Antibody substitutions against an HTH luxR-type domain-containing protein

Target, an HTH luxR-type domain-containing protein: MSSKTPHEHRQTRDIVLSDRERQYLGLVARGKHPSHVALITGADETEVKDTLERVRNRLGAANLLNAVSIALLRGLIEQDA

Starting antibody Fv, heavy and light chains each numbered sequentially: VH: EVTLKESGPALVKPTQTLTLTCTFSGFSLSTIIISVGWIRQPPGKALEWLANIDLDNDNSYNPSLKNRLTISKDTSKNQVVLTMTNMDPVDTATYYCARVYIFAFDVWGQGTMVTVSS VL: DIQMTQSPSSLSASVGDRVTITCLASEDDDYNVAWYQQKPGKAPKLLIYAVNVLQSGVPSRFSGSGSGTDYTLTISSLQPEDFATYYCQQSSFSSWTFGGGTKVEIK

Structure prediction before any mutation:
Amino acid sequence: MSSKTPHEHRQTRDIVLSDRERQYLGLVARGKHPSHVALITGADETEVKDTLERVRNRLGAANLLNAVSIALLRGLIEQDA
Amino acid sequence: EVTLKESGPALVKPTQTLTLTCTFSGFSLSTIIISVGWIRQPPGKALEWLANIDLDNDNSYNPSLKNRLTISKDTSKNQVVLTMTNMDPVDTATYYCARVYIFAFDVWGQGTMVTVSS
Amino acid sequence: DIQMTQSPSSLSASVGDRVTITCLASEDDDYNVAWYQQKPGKAPKLLIYAVNVLQSGVPSRFSGSGSGTDYTLTISSLQPEDFATYYCQQSSFSSWTFGGGTKVEIK
């Protein structure tokens, strides 16, 4: 039977991060744990973690810090202070 | 060209405090993904991470040594300083400073050998 | 604190061999993995970071892979200049840990 699952939909062509996604990932890149990101931004901690998990999945990353590395290497988040 | 160089005493007596300075050039602590770390290696043994410092002074330390370590920086001099208290002969090692880029040590200093003995 | 158990601790190989070195993390967590090469009397040199990204200037015969707790450095065809000690390293929010090293020697 057919296996045409949407693997091509998961490929990492032109991924665009929202402002919130970039904000959260940028703080993680500075070494901030998601609970600290929630404190800094005033966001709900569960919302921060869920947002970061969705980004991790879209980037195909093994875990959160790998997702940050991919985002940095692909220019999806800023490196500047 | 990115370079780092360690400086400090070659010989320290037990119980004394070691102060090591890392002087770097070719980069600054001006971006969120660049930091400087210290690593040591006893003769013939594995590498051991000591501490990292970044732009935000969000310092991190090896948990087994954190009560003995202090890392600080002087950005005007492109320097990072590591202080380690209560030195013991088991702390004899080559001490390296290195640049951190994307969670890895991408450029290392040549290392400085520190011997702890009476 | 995440421990990295590196294996083997040493191996003997011939020029041209495929060499595989593994690291096992003590727990699955949010960390990155890097690999370093060190020759006697020299500082370590970064080979691979972010699990599988080749550092600039490193030959393509080096590759990294892994997920979860299991990570691997592979040298596809060993060259004379590759006889060295190799270290894995994890970086997490709390601490950075090196593996114990793998000495690759000429057979």

All structures and binding effects described here are computed predictions rather than measurements.

1. Should I expect heavy I33E/F103L with light D29I/F93W to leave binding intact, or change it? Prediction: Change it, much for the worse. In the parent, here the starting design, heavy I33 meets target L72 and Q79, heavy F103 meets target L65 and V68, and light F93 nestles among target V28, G31 through P34, L64 and L65. The mutant cannot be placed reliably, so contacts cannot identify the cause.

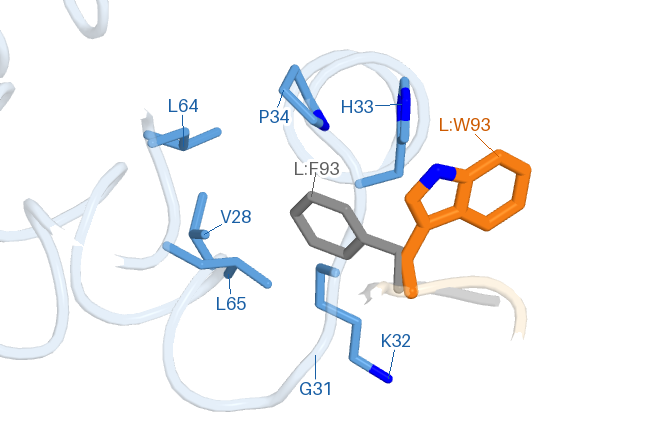
Light F93W overlaid on the parent's pose near target V28, H33 and L65, with the old side chain gray, the new one orange and target residues blue. Dashes in these pictures mark polar contacts in a single prediction; only those that persist from model to model count as bonds in the text.

2. What does heavy I102V do to affinity? Prediction: Nothing meaningful. The shorter valine still reaches target S69 but gives up L72 and L73, and light F93 loses target L64. These contacts appear dispensable here, and the parent stays.

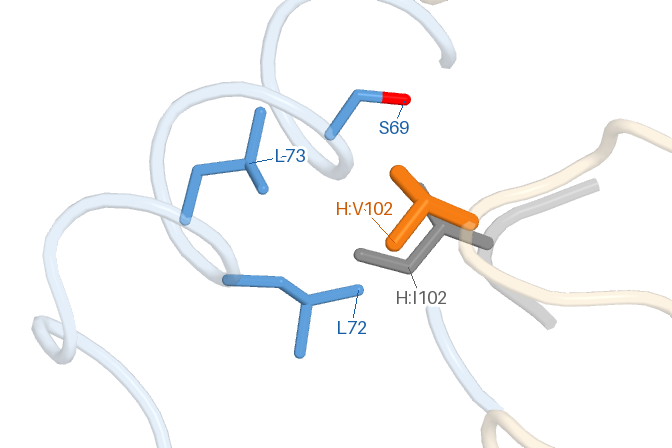
Heavy I102V beside target S69, L72 and L73.

3. Does heavy I33L/D58K/I102L with light N32A improve binding? Prediction: No, it makes binding worse. Both leucines retain hydrophobic contacts, but reversing the charge at heavy 58 removes a salt bridge to target K32. Light A32 lacks asparagine's hydrogen bonds to target S69 and the L65 backbone, and light D30 loses its bond to the target L64 backbone. Together, these polar losses may outweigh new contacts with target A62 and N66.

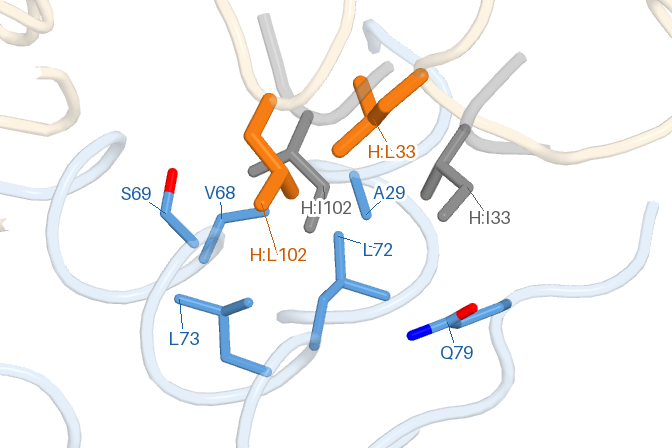
Heavy I33L/I102L near target A29, L72 and L73.

4. How should heavy T31L/I32S rank against the parent in binding? Prediction: Level with it. Heavy 31 shifts from target Q79 and D80 to D80 and A81. Heavy 32 stays against target R30 and exchanges a backbone hydrogen bond with Q79 for a bond to D80, plausibly an even trade.

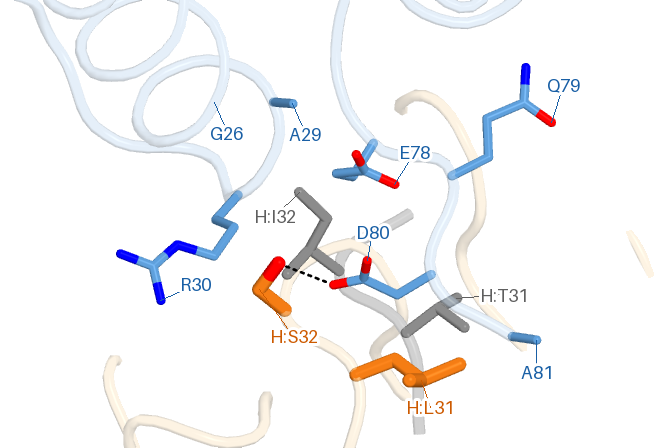
Heavy T31L/I32S near target R30, Q79, D80 and A81.

5. If we make heavy S30N/T31K/I33L/D58E, do we lose affinity? Prediction: No, affinity is kept. Heavy K31 forms a salt bridge with target D80, perhaps offsetting the one heavy 58 loses with target K32. Leucine at heavy 33 covers target L72 and Q79, as isoleucine does.

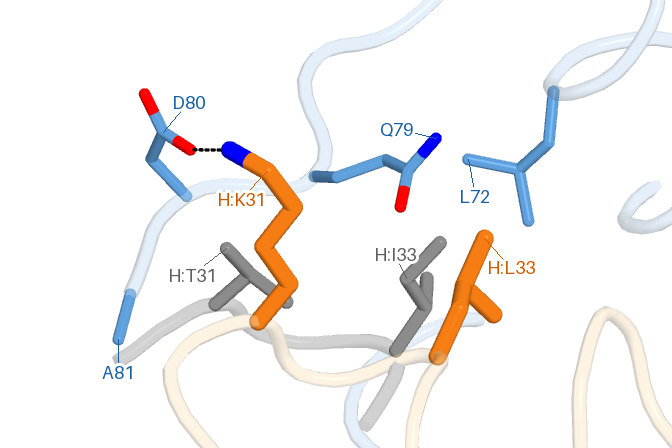
Heavy T31K/I33L beside target L72, Q79 and D80.

6. Is the effect of heavy I32D/I33S with light A50T/S92L on affinity positive, negative, or null? Prediction: Null. Heavy D32 gains a salt bridge to target R30 but loses the backbone bond to Q79, while heavy S33 hydrogen-bonds to target Q79 and leaves L72. Light T50 bonds to target N66 and S69, but light D30 and N32 lose bonds to target L64 and S69, respectively. Gains and losses seem to cancel.

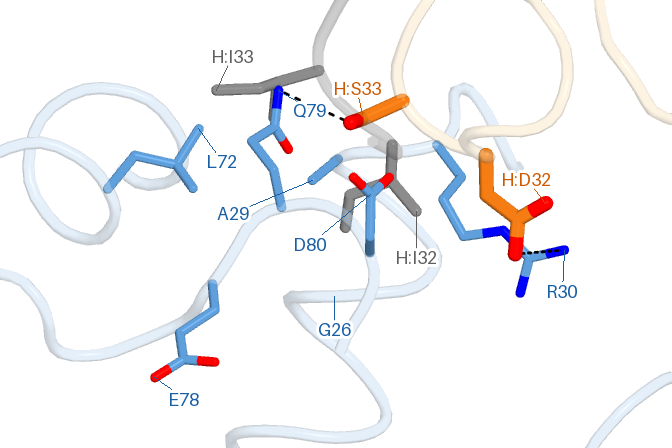
Heavy I32D/I33S near target R30, L72 and Q79.

7. Should I expect heavy D56W with light S92I to preserve binding, or change it? Prediction: Change it, for the worse. The tryptophan lies against target R30, which also gains a salt bridge from heavy D58, and light 92 still only grazes target L65. However, light F93 loses target V28, L64 and L65. That lost hydrophobic packing may explain the decline, though either substitution could be responsible.

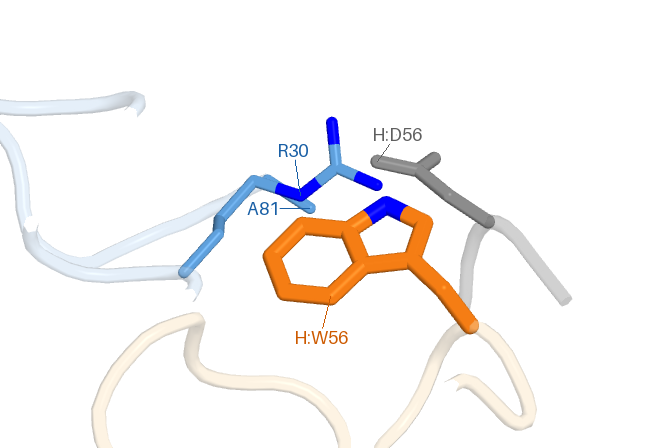
Heavy D56W near target R30 and A81.

8. What does heavy I32T do to affinity? Prediction: Affinity holds steady. Threonine keeps contact with target R30 and replaces the backbone bond to Q79 with hydrogen bonds to D80. As in mutant 4, a small polar residue seems acceptable here when it finds a partner.

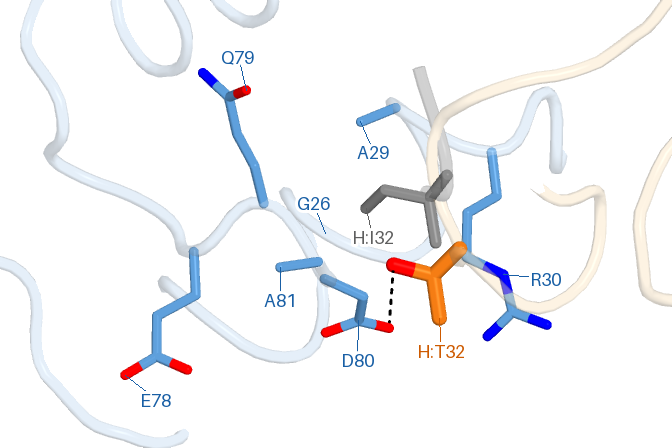
Heavy I32T beside target R30, Q79 and D80.

9. Does heavy S30Y improve binding? Prediction: No, it is roughly neutral. Like serine, tyrosine only brushes target A81, although heavy I32 now reaches that residue. The ring apparently finds little surface to cover at this edge of the interface.

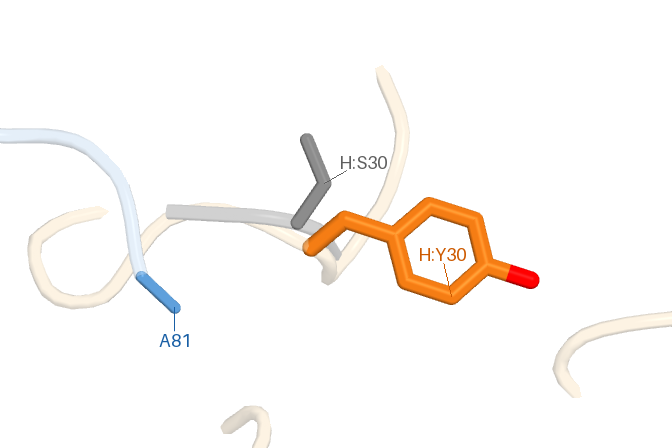
Heavy S30Y near target A81.

10. Where does heavy F103W rank against the parent in binding? Prediction: About level. The larger ring keeps target V68 and exchanges L65 for A29 and L72. Light A50 gains a backbone hydrogen bond to target N66, but the salt bridge to target K32 disappears, heavy I102 leaves target L72, and light F93 leaves target L64. Extra bulk seems merely to redistribute contacts.

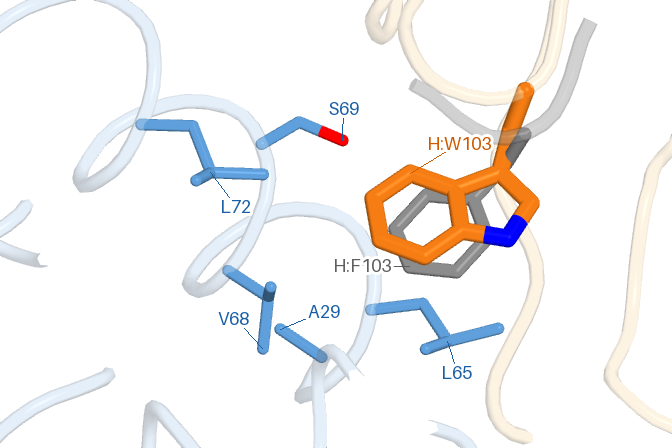
Heavy F103W among target A29, L65, V68 and L72.

11. If we make heavy S30F with light D29N, do we lose affinity? Prediction: No, it stays about the same. Heavy F30 gains a backbone hydrogen bond with target A81, an interaction that does not involve its ring. Light 29 remains at the fringe of target N63, suggesting that its charge matters little.

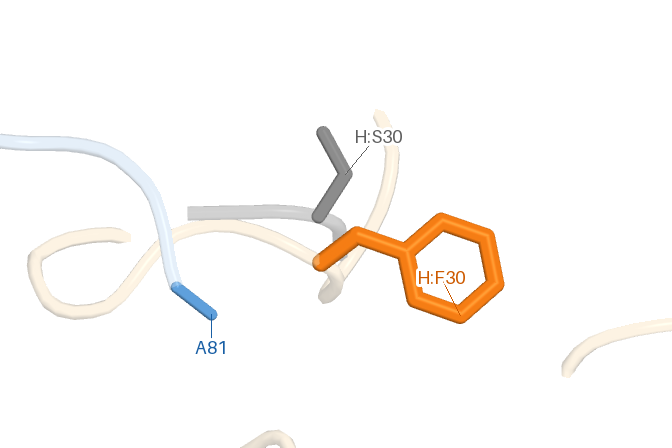
Heavy S30F beside target A81.

12. Is the effect of light F93G on affinity positive, negative, or null? Prediction: Strongly negative. Glycine removes the ring that spans target V28, G31 through P34, L64 and L65, and no dependable bound arrangement emerges. Because this substitution stands alone, it points to light 93 as an anchor, although added loop flexibility may also contribute.

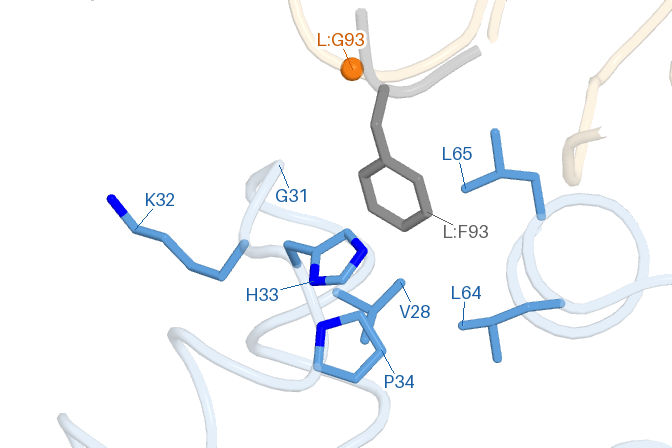
Light F93G near target V28, G31 through P34, L64 and L65.

13. Should I expect heavy T31K with light N32E to leave binding intact, or change it? Prediction: Change it, for the better. Light E32 loses asparagine's bond to the target L65 backbone, but rests against L65 and N66 and hydrogen-bonds to both N66 and S69. Its longer reach and two accepting oxygens may suit these donors. Heavy K31 keeps target Q79 but leaves D80. Neither substitution is tested alone, and both pass into the new parent.

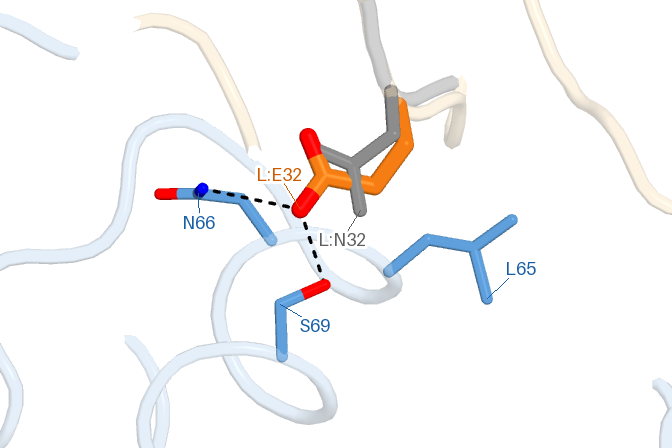
Light N32E beside target L65, N66 and S69.

14. What does light Y31R do to affinity? Prediction: Raises it. Arginine retains the backbone hydrogen bond to target N63. Neighboring light D30 gains contact with target N63, while heavy I32 loses target A81. These small shifts do not clearly explain the gain. This mutant becomes the parent.

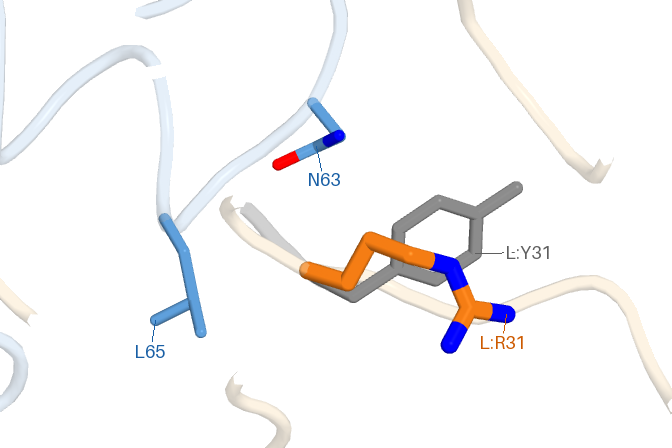
Light Y31R near target N63 and L65.

15. Does heavy I102L/F103R with light V51I/F93W improve binding? Prediction: Yes. Light W93 keeps the parent ring's contacts and adds target P34. Light I51 newly reaches target N66, light A50 gains a backbone bond to that residue, and light D30 adds target L65. Heavy L102 keeps target L72 and L73 but drops S69, while heavy R103 keeps target L65 but drops V68. Broader light-chain contact may explain the gain, with no single substitution isolated. All four enter the parent, including light F93W, which also occurs in mutant 1 with different companions.

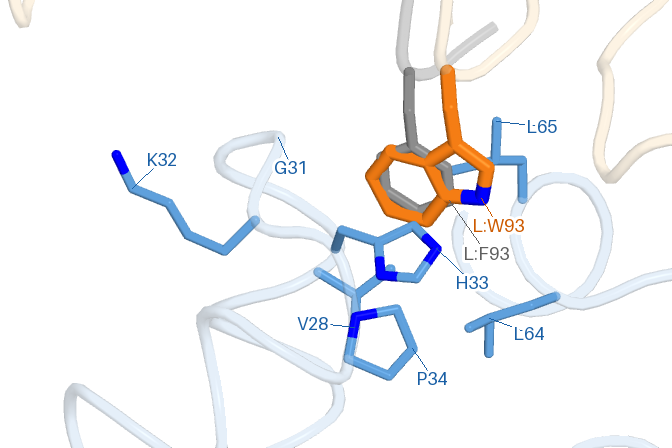
Light F93W among target V28, H33, P34 and L65.

16. How should heavy I32Q with light D30T/S92V/W93Y rank against the parent in binding? Prediction: Far below it. Light Y93 retains only target H33 and L65, losing V28, G31, K32 and P34. Heavy Q32 keeps target R30 but loses A29 and the backbone bond to Q79. Light T30 hydrogen-bonds to target N63, L64 and L65, apparently too little compensation, and light 92 remains peripheral. The blame cannot be assigned to one substitution.

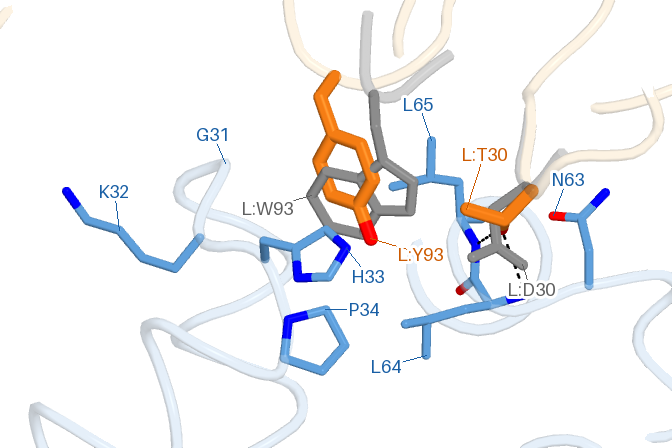
Light D30T/W93Y near target H33, N63, L64 and L65.

17. If we make heavy S30R/I33V, do we lose affinity? Prediction: No, affinity is kept. Heavy 30 still only skims target A81. The smaller heavy V33 gives up target Q79 but retains hydrophobic contact with L72, apparently at little cost. The parent is unchanged.

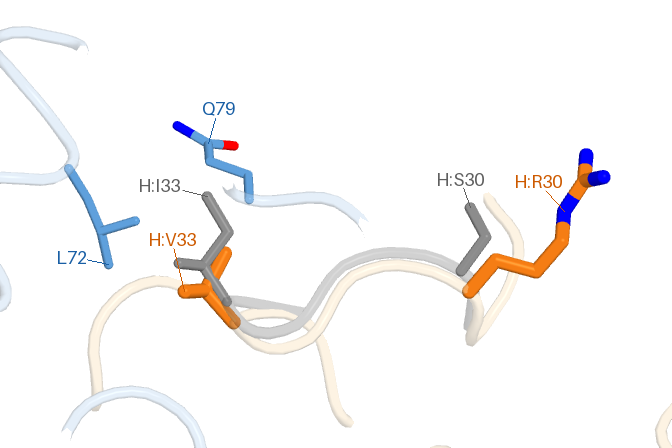
Heavy S30R/I33V with target L72 and Q79.

18. Is the effect of light D30G on affinity positive, negative, or null? Prediction: Negative. Aspartate lies along target N63, L64 and L65 and hydrogen-bonds to the L64 backbone, whereas glycine hardly reaches this segment. Losing both the packing and the bond probably accounts for the decline.

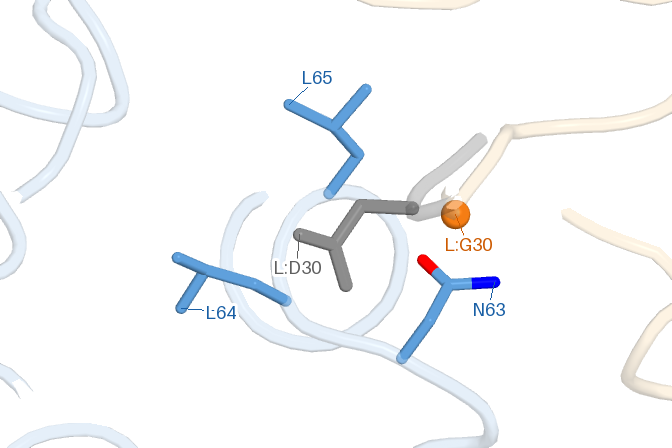
Light D30G beside target N63, L64 and L65.

The best design overall is mutant 15, predicted to bind far better than the start. It carries heavy T31K/I102L/F103R and light Y31R/N32E/V51I/F93W.

Final sequence: VH: EVTLKESGPALVKPTQTLTLTCTFSGFSLSKIIISVGWIRQPPGKALEWLANIDLDNDNSYNPSLKNRLTISKDTSKNQVVLTMTNMDPVDTATYYCARVYLRAFDVWGQGTMVTVSS VL: DIQMTQSPSSLSASVGDRVTITCLASEDDDREVAWYQQKPGKAPKLLIYAINVLQSGVPSRFSGSGSGTDYTLTISSLQPEDFATYYCQQSSWSSWTFGGGTKVEIK

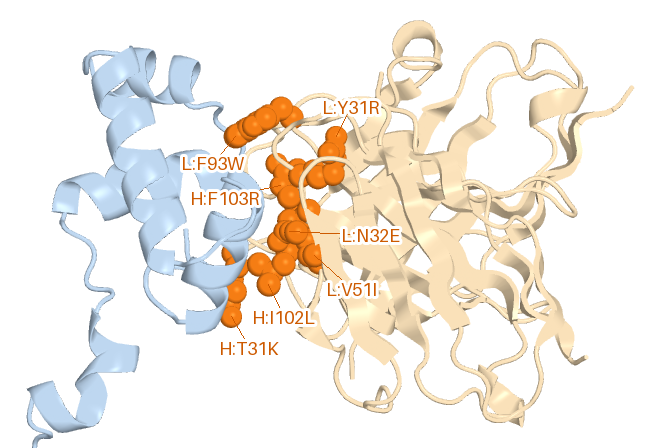
The whole final complex, with the target pale blue, the binder pale orange and side chains that differ from the start as orange spheres.

What does this target want from a binder? The predictions favor phenylalanine or tryptophan at light 93, covering target V28, G31 through P34 and L65. They also favor hydrogen bonds along target N63 to S69, from an acceptor such as aspartate at light 30 and, in the best combination, glutamate at light 32. Arginine is preferred over tyrosine at light 31, and the best design places light I51 against target N66.

The heavy chain appears more forgiving. Aliphatic residues at heavy 33 and 102 cover target L72 and L73, though valine is tolerated at either. Heavy 32 accepts isoleucine or small polar residues beside target R30, and enlarging heavy 30 brings no predicted benefit.

The predictions argue most directly against glycine at light 93 or 30. They also disfavor combinations that pull the light 93 ring from its patch or strip away several polar contacts with little replacement.